# Mutating a nanobody against a Faecalibacillus intestinalis kinase domain

The starting design was a nanobody (VHH) modelled with all three CDR loops against a protein kinase domain-containing protein from Faecalibacillus intestinalis. All structures and binding outcomes described here were computed, and none was measured.

Target sequence: MIVLELEVIKEIPQKRITLVRELDKRNIYIKKELKTYNKTIWEKLKQLDIEGIPHIYSIEENEDGLEIIEEYLACQTLSDILDEHTFSNLEAYQIIRQLCIILDVLHQQDPQITHRDIKPENIFYDGKQVYLFDFDIARNYIENQKKRYYGVRKSRLCSS

Starting nanobody: QVQLQESGGGLVQAGGSLRLSCTYSGQTFTIGALGWFRQAPGKERETVATITNHLGITQYADAVKGRFTISRDNAKDTVYLEMNSLKPEDTAVYYCASLLNIRGILEPSNWGQGTQVTVSS

Co-folded model of the target and the binder:
Amino acid sequence: MIVLELEVIKEIPQKRITLVRELDKRNIYIKKELKTYNKTIWEKLKQLDIEGIPHIYSIEENEDGLEIIEEYLACQTLSDILDEHTFSNLEAYQIIRQLCIILDVLHQQDPQITHRDIKPENIFYDGKQVYLFDFDIARNYIENQKKRYYGVRKSRLCSS
Amino acid sequence: QVQLQESGGGLVQAGGSLRLSCTYSGQTFTIGALGWFRQAPGKERETVATITNHLGITQYADAVKGRFTISRDNAKDTVYLEMNSLKPEDTAVYYCASLLNIRGILEPSNWGQGTQVTVSS
Repeated sequence: MIVLELEVIKEIPQKRITLVRELDKRNIYIKKELKTYNKTIWEKLKQLDIEGIPHIYSIEENEDGLEIIEEYLACQTLSDILDEHTFSNLEAYQIIRQLCIILDVLHQQDPQITHRDIKPENIFYDGKQVYLFDFDIARNYIENQKKRYYGVRKSRLCSS
Repeated sequence: QVQLQESGGGLVQAGGSLRLSCTYSGQTFTIGALGWFRQAPGKERETVATITNHLGITQYADAVKGRFTISRDNAKDTVYLEMNSLKPEDTAVYYCASLLNIRGILEPSNWGQGTQVTVSS
């Protein structure tokens, strides 16, 4: 096991993330430290490595919580873009279509993964590709919950 | 790491124009935005203009709105600052910087060496 030495570039407490840089190759990553978490979901996301979800490089559980090292993406969130920019109808459609593709992959897992916090602040867009991030409160759908349908939620989001 | 090099500074009369250029190289995929900053003697370095790397969205300091234009040429890995209607108050060392974008927070990470702009009365 190679131990990566990371230096802190910037702490963002209000978003519960830290930007870090590895000392050797100078690559940049996002470090998350969670007190409340579903480790199984994070391990599954790492295994799947879904296109449109930031890559997860490591997951470490300790007495202080869960530490996650994930991909740094330089692009803006939809929230920041929308403050200064209006999308064409075609571009908006492509953004929503890509988001629906990501959600469909999560829905197809057994048990299903629900993100639970889908909003423009949790979506990156680089002008071509959409990324969904911030799985801090994601959970599995449990079949024994009667009135809950992931498909209904997905249908409303993806049918627009 | 991103390396940046400015050019185009100099002496210009008030009311004149000047165009600064900045070439960048290295780990350019880390760049969330590019920016021009300035520092006059005895003052803190301040943001002049930024342009986001992917969609080219610009922002300007109030003091330069309508007079300065930031732009980029992706084919040449170059960002520009077109400065018009220059005032003596614009006299400063101008720095090019690459900025990381940390989920909406722009953080300067690499700096050029600076180029002097002097605006005479």

Numbering is sequential along each chain and follows no antibody scheme. CDR3 lay across the target's strands, from K10 and L19 to F124. CDR2 rested against the target's A74–Q76 loop and the helix bearing I81, while CDR1 reached its K25, I28 and Y72. Each step mutated the binder's best design so far, called the template, and was compared with it.

## Step 1: L100→N + I105→R

In CDR3, L100 packed against target L19, I28 and Y72, and I105 against target I12. Predicted binding was about the same, and the template stayed. The nanobody took a different pose, however, with N100 lacking a steady partner and R105 grazing target N27, so the tie said little about the original site.

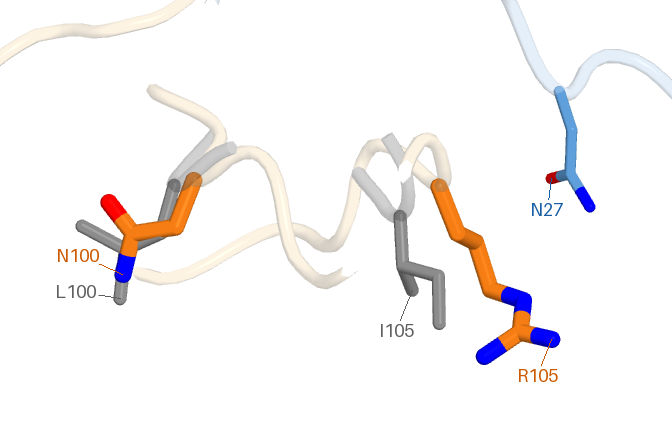
L100→N + I105→R near target N27, with the old binder laid onto the new pose (old side chains gray, new ones orange, target residues blue). Only one of the repeated predictions is pictured each time, with dashes for its possible hydrogen bonds; the description keeps to bonds found in a majority of the models.

## Step 2: N101→S

The backbone of N101 in CDR3 hydrogen-bonded to target Y72. Serine was expected neither to help nor to hurt, and was not adopted. It kept that bond, which plausibly depends little on the side chain, and added one to the target's C75 backbone.

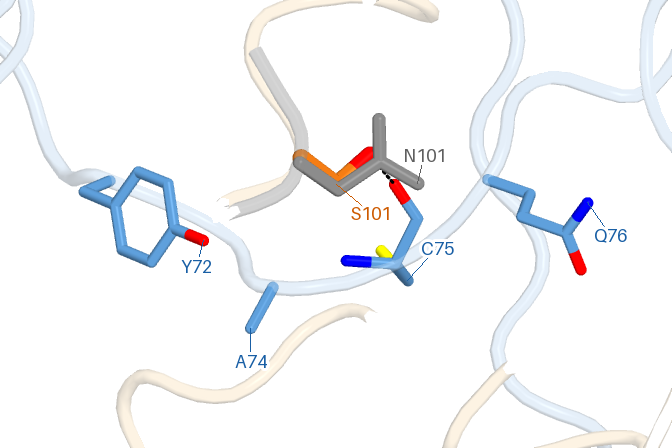
N101→S with target Y72, A74, C75 and Q76.

## Step 3: Q27→E + I31→S

In CDR1, Q27 hydrogen-bonded to the target's K25 backbone, while I31 only brushed target A74. The pair was predicted to bind worse and was dropped. E27 merely grazed target R26, S31 remained marginal, and binder T30 stopped packing on target I28. Glutamate cannot donate a hydrogen bond as glutamine does, which may have contributed.

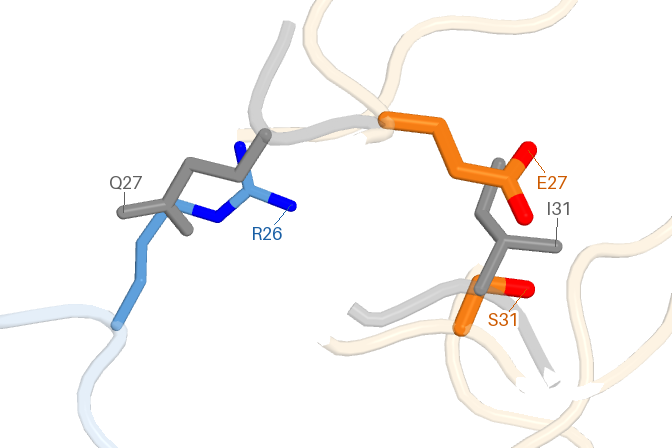
Q27→E + I31→S near target R26, with the old binder laid onto the new pose.

## Step 4: I102→M

I102 in CDR3 sat against target K10, I12 and L19. Methionine was expected to hurt, so isoleucine stayed. The same partners remained and neighbouring residues even gained contacts, leaving the loss unexplained.

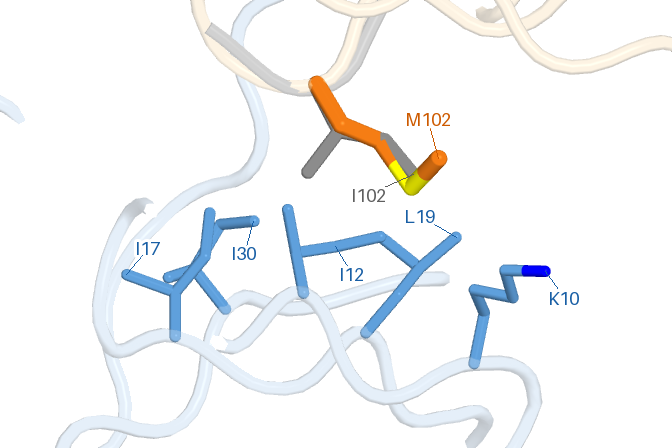
I102→M among target K10, I12, I17, L19 and I30.

## Step 5: R103→F

R103 in CDR3 occupied a pocket lined by target K15, I17, F124 and F133, forming a salt bridge with E70 close to the like charge of K32. This variant was predicted to bind far worse and was discarded. Phenylalanine kept the packing but offered E70 nothing, and binder T30, I105 and E107 lost contacts. It probably gave up a polar anchor without filling more of the pocket in return.

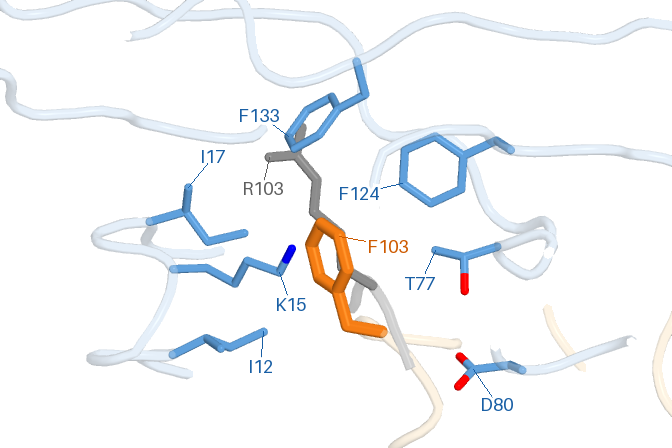
R103→F with target K15, I17, F124 and F133.

## Step 6: G104→A + I105→L

G104 in CDR3 lay in slight contact with target D80, and I105 packed on target I12. Together the mutations were expected to hurt greatly, and the template stood. The pose changed, placing A104 on target Y29 and L105 loosely by target N27. Either mutation could have unsettled the loop.

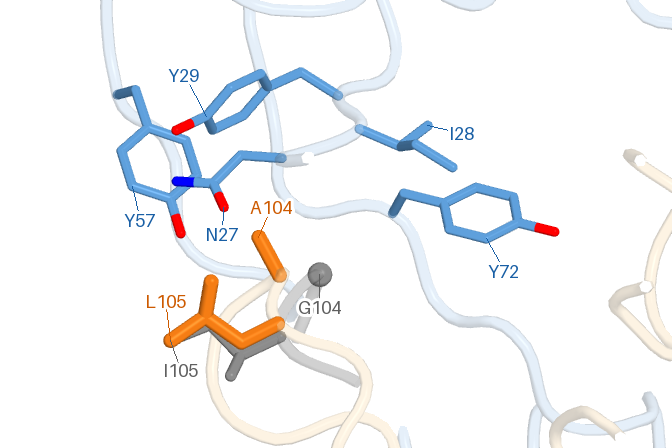
G104→A + I105→L near target N27, I28 and Y29, with the old binder laid onto the new pose.

## Step 7: G104→L

Here the glycine beside target D80 was mutated alone. Predicted binding was far worse, and leucine was rejected. The nanobody could not be placed reliably, suggesting that the loop needed glycine's small size or backbone freedom.

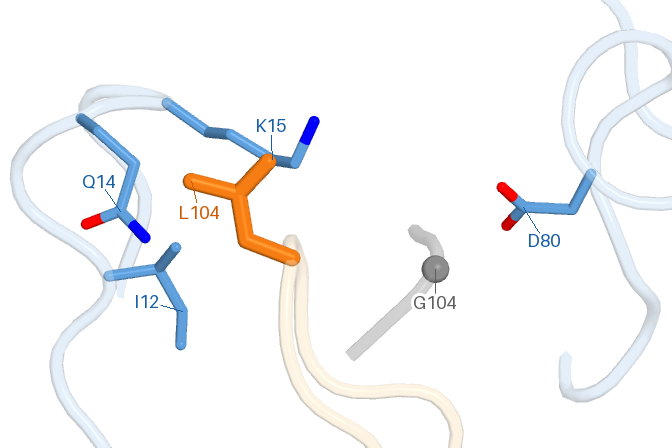
G104→L laid onto the earlier design's pose, near target I12, Q14, K15 and D80.

## Step 8: L100→F + G104→Y

Aromatic rings replaced both the leucine on target L19, I28 and Y72 and the glycine by target D80. The design was predicted to bind far worse and was set aside. Again no dependable pose emerged. Given step 7, losing the glycine could have sufficed, so F100 could not be judged.

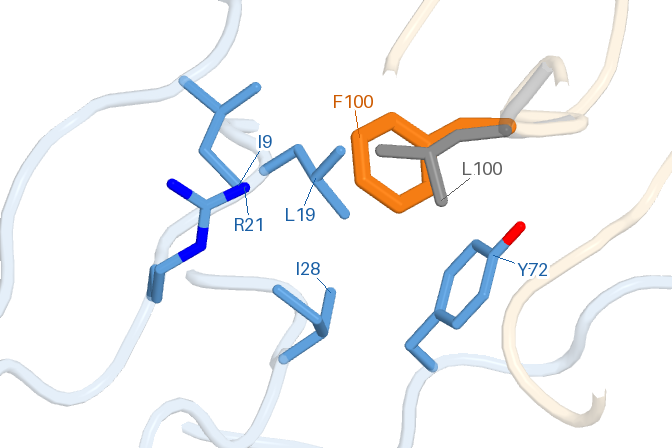
L100→F with target I9, L19, R21, I28 and Y72.

## Step 9: L100→Y + R103→Y

Tyrosines replaced the leucine on target L19, I28 and Y72 and the arginine paired with target E70. This design was predicted to bind better and became the template. Y100 kept leucine's partners, reached target I9 and hydrogen-bonded to target R21. Y103 extended the pocket packing to target I30 and hydrogen-bonded to E70, without putting a positive charge near K32. Both rings seemed to suit hydrophobic surfaces with polar edges, though their contributions could not be separated.

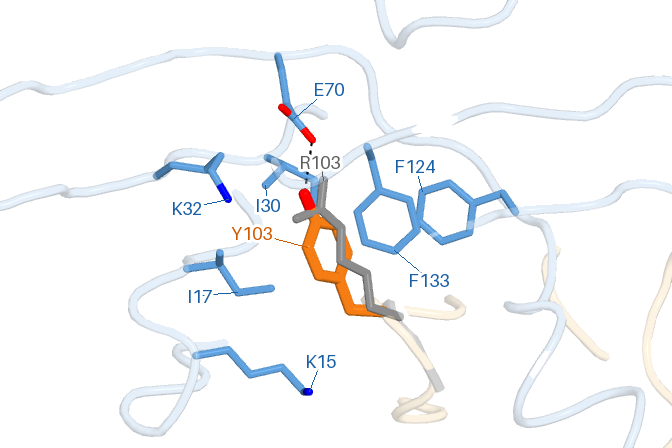
R103→Y with target K15, I17, I30, K32, E70, F124 and F133.

## Step 10: I31→W + Y100→F

I31 skimmed target A74, while Y100 packed on the target's strands and bonded to its R21. The pair was expected to hurt and was not kept. W31 gained no real contact, and F100 retained the packing without the hydrogen bond. The missing hydroxyl was a plausible cause, although the bulky tryptophan may also have mattered.

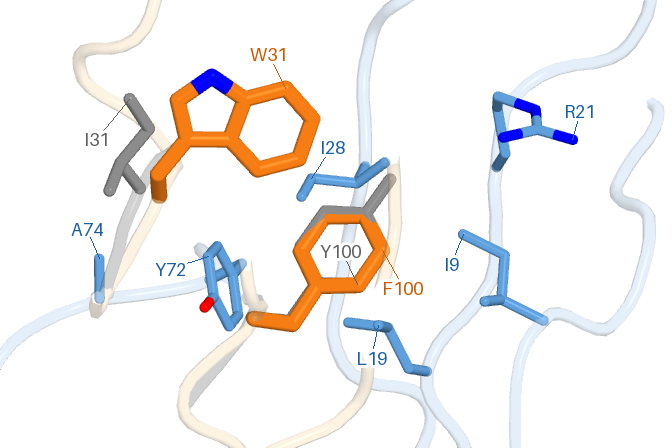
I31→W + Y100→F with target I9, L19, R21, I28, Y72 and A74.

## Step 11: Y103→H + E107→I

Y103 filled the pocket and bonded to target E70, and E107 in CDR3 formed a salt bridge with target K10. Worse binding was predicted, leaving the template unchanged. The smaller H103 lost target I30 and E70, while I107 touched K10 without complementing its charge. Either loss could have been responsible.

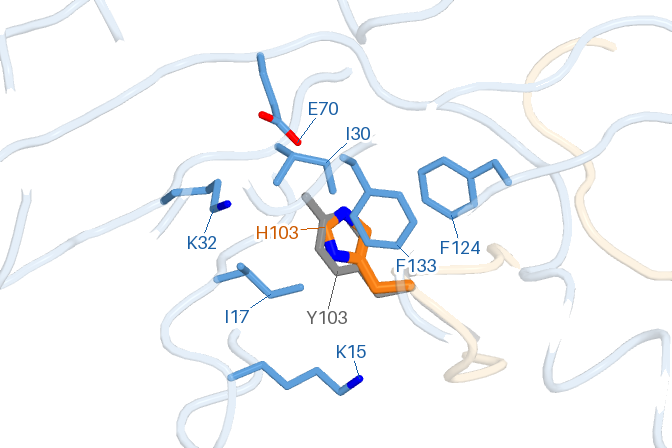
Y103→H with target K15, I17, I30, K32, E70, F124 and F133.

## Step 12: T52→F

T52 in CDR2 both packed against and hydrogen-bonded to target Q76. Phenylalanine was expected to help and was carried forward. It kept only the packing, while binder N101 gained a hydrogen bond to the target's A74 backbone. A broad ring over Q76 may have seated the nanobody better against this loop.

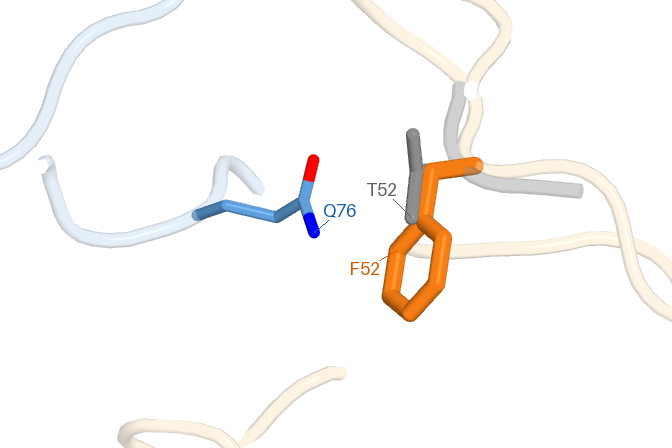
T52→F against target Q76.

## Step 13: Q27→F

In this template, Q27 rested against target R26. The mutation left predicted binding essentially unchanged and was not retained. F27 found no stable partner, but binder T30 gained packing on target Y72 and binder I57 on target H85, perhaps offsetting the loss.

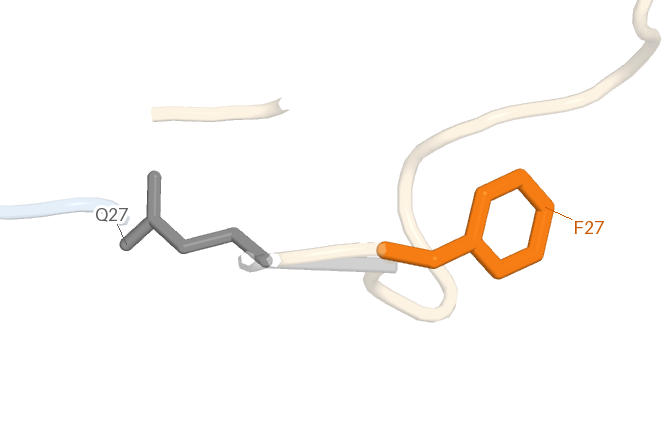
Q27→F, with the old binder laid onto the new pose and no target residue close enough to draw.

## Step 14: Y103→G

This step removed the side chain that spanned the pocket from target K15 to E70. The variant was predicted to bind worse, so tyrosine remained. G103 only skirted target K15, T77 and F124, and binder H54 and N101 lost contacts with target A74. The emptied pocket was the likely cost.

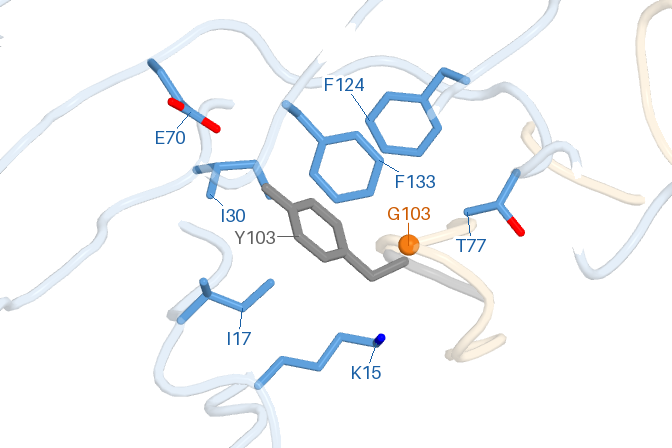
Y103→G with target K15, I17, I30, E70, T77, F124 and F133.

## Step 15: G32→D + I57→Y

G32 in CDR1 lightly touched target Y72 and A74, and I57 in CDR2 packed on target I81 and E84. These mutations were expected to hurt severely and were abandoned. D32 hydrogen-bonded to Y72, and Y57 lay on target Q76, I81 and H85. However, binder T30 lost its bond to Y72, and binder H54 its packing on target A74 and C75. The added bulk may have displaced established contacts.

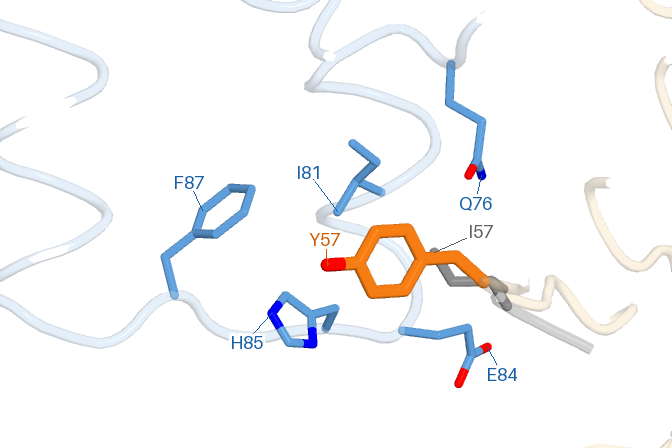
I57→Y with target Q76, I81, E84, H85 and F87.

## Step 16: F29→Y + Y103→W

F29 in CDR1 made only glancing contact with target A74, while Y103 sat in the pocket, bonded to target E70. The combination was predicted to bind better and was adopted. Binder Y29 hydrogen-bonded to target N27 and the I28 backbone. W103 gave up the E70 bond but extended its packing to target K32 and D134. Better anchoring of CDR1, a fuller pocket or both could explain the gain.

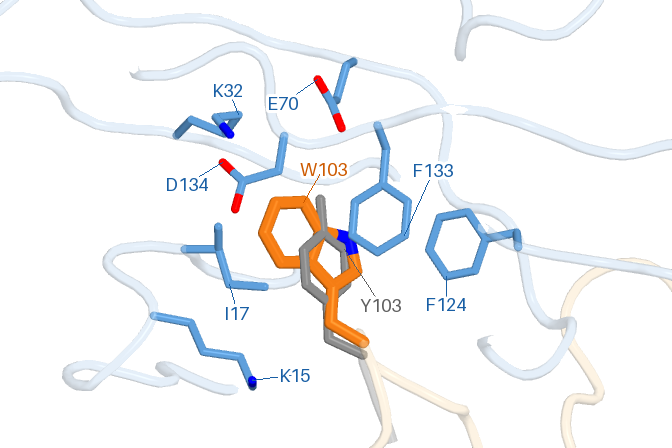
Y103→W with target K15, I17, K32, E70, F124, F133 and D134.

## The final design

The best design overall carried F29→Y + T52→F + L100→Y + R103→W. It was predicted to bind far better than the start, with a confidently modelled interface.

Final nanobody: QVQLQESGGGLVQAGGSLRLSCTYSGQTYTIGALGWFRQAPGKERETVATIFNHLGITQYADAVKGRFTISRDNAKDTVYLEMNSLKPEDTAVYYCASLYNIWGILEPSNWGQGTQVTVSS

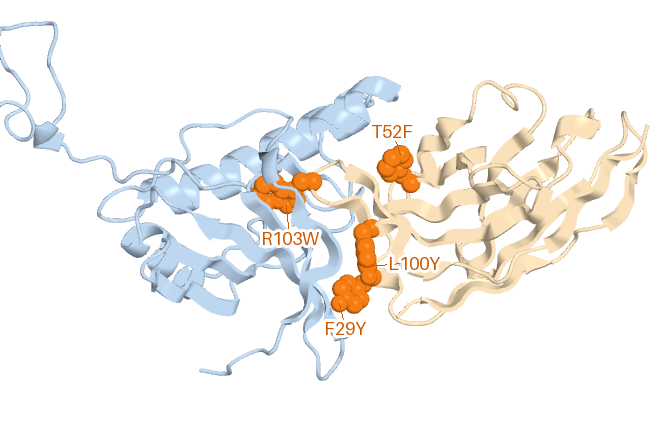
The final complex, with the target pale blue, the binder pale orange and side chains differing from the start as orange spheres.

## What the target wants from a binder

The predictions favored a large side chain at binder position 103, in the pocket around target I17, F124 and F133. Tyrosine, which bonded to E70, and tryptophan, which packed more widely, both appeared in improved designs, though always alongside another mutation. Tyrosine at 100 covered target I9, L19, I28 and Y72, but its bond to R21 was absent from the final model and may be dispensable.

Around this core, the favored binder had isoleucine at 102, glycine at 104 and E107 opposite target K10. Phenylalanine at 52, against target Q76, was the only mutation shown to improve predicted binding by itself. Binder H54, L55 and I57 packed along the neighbouring loops and helix, while Y29, T30 and N101 supplied hydrogen bonds around target I28 and Y72.

The predictions argued against a side chain at 104, methionine at 102, phenylalanine or glycine at 103, and enlarging 32 and 57 together. New contacts alone did not ensure better predicted binding, particularly when existing ones around target Y72 and A74 were lost.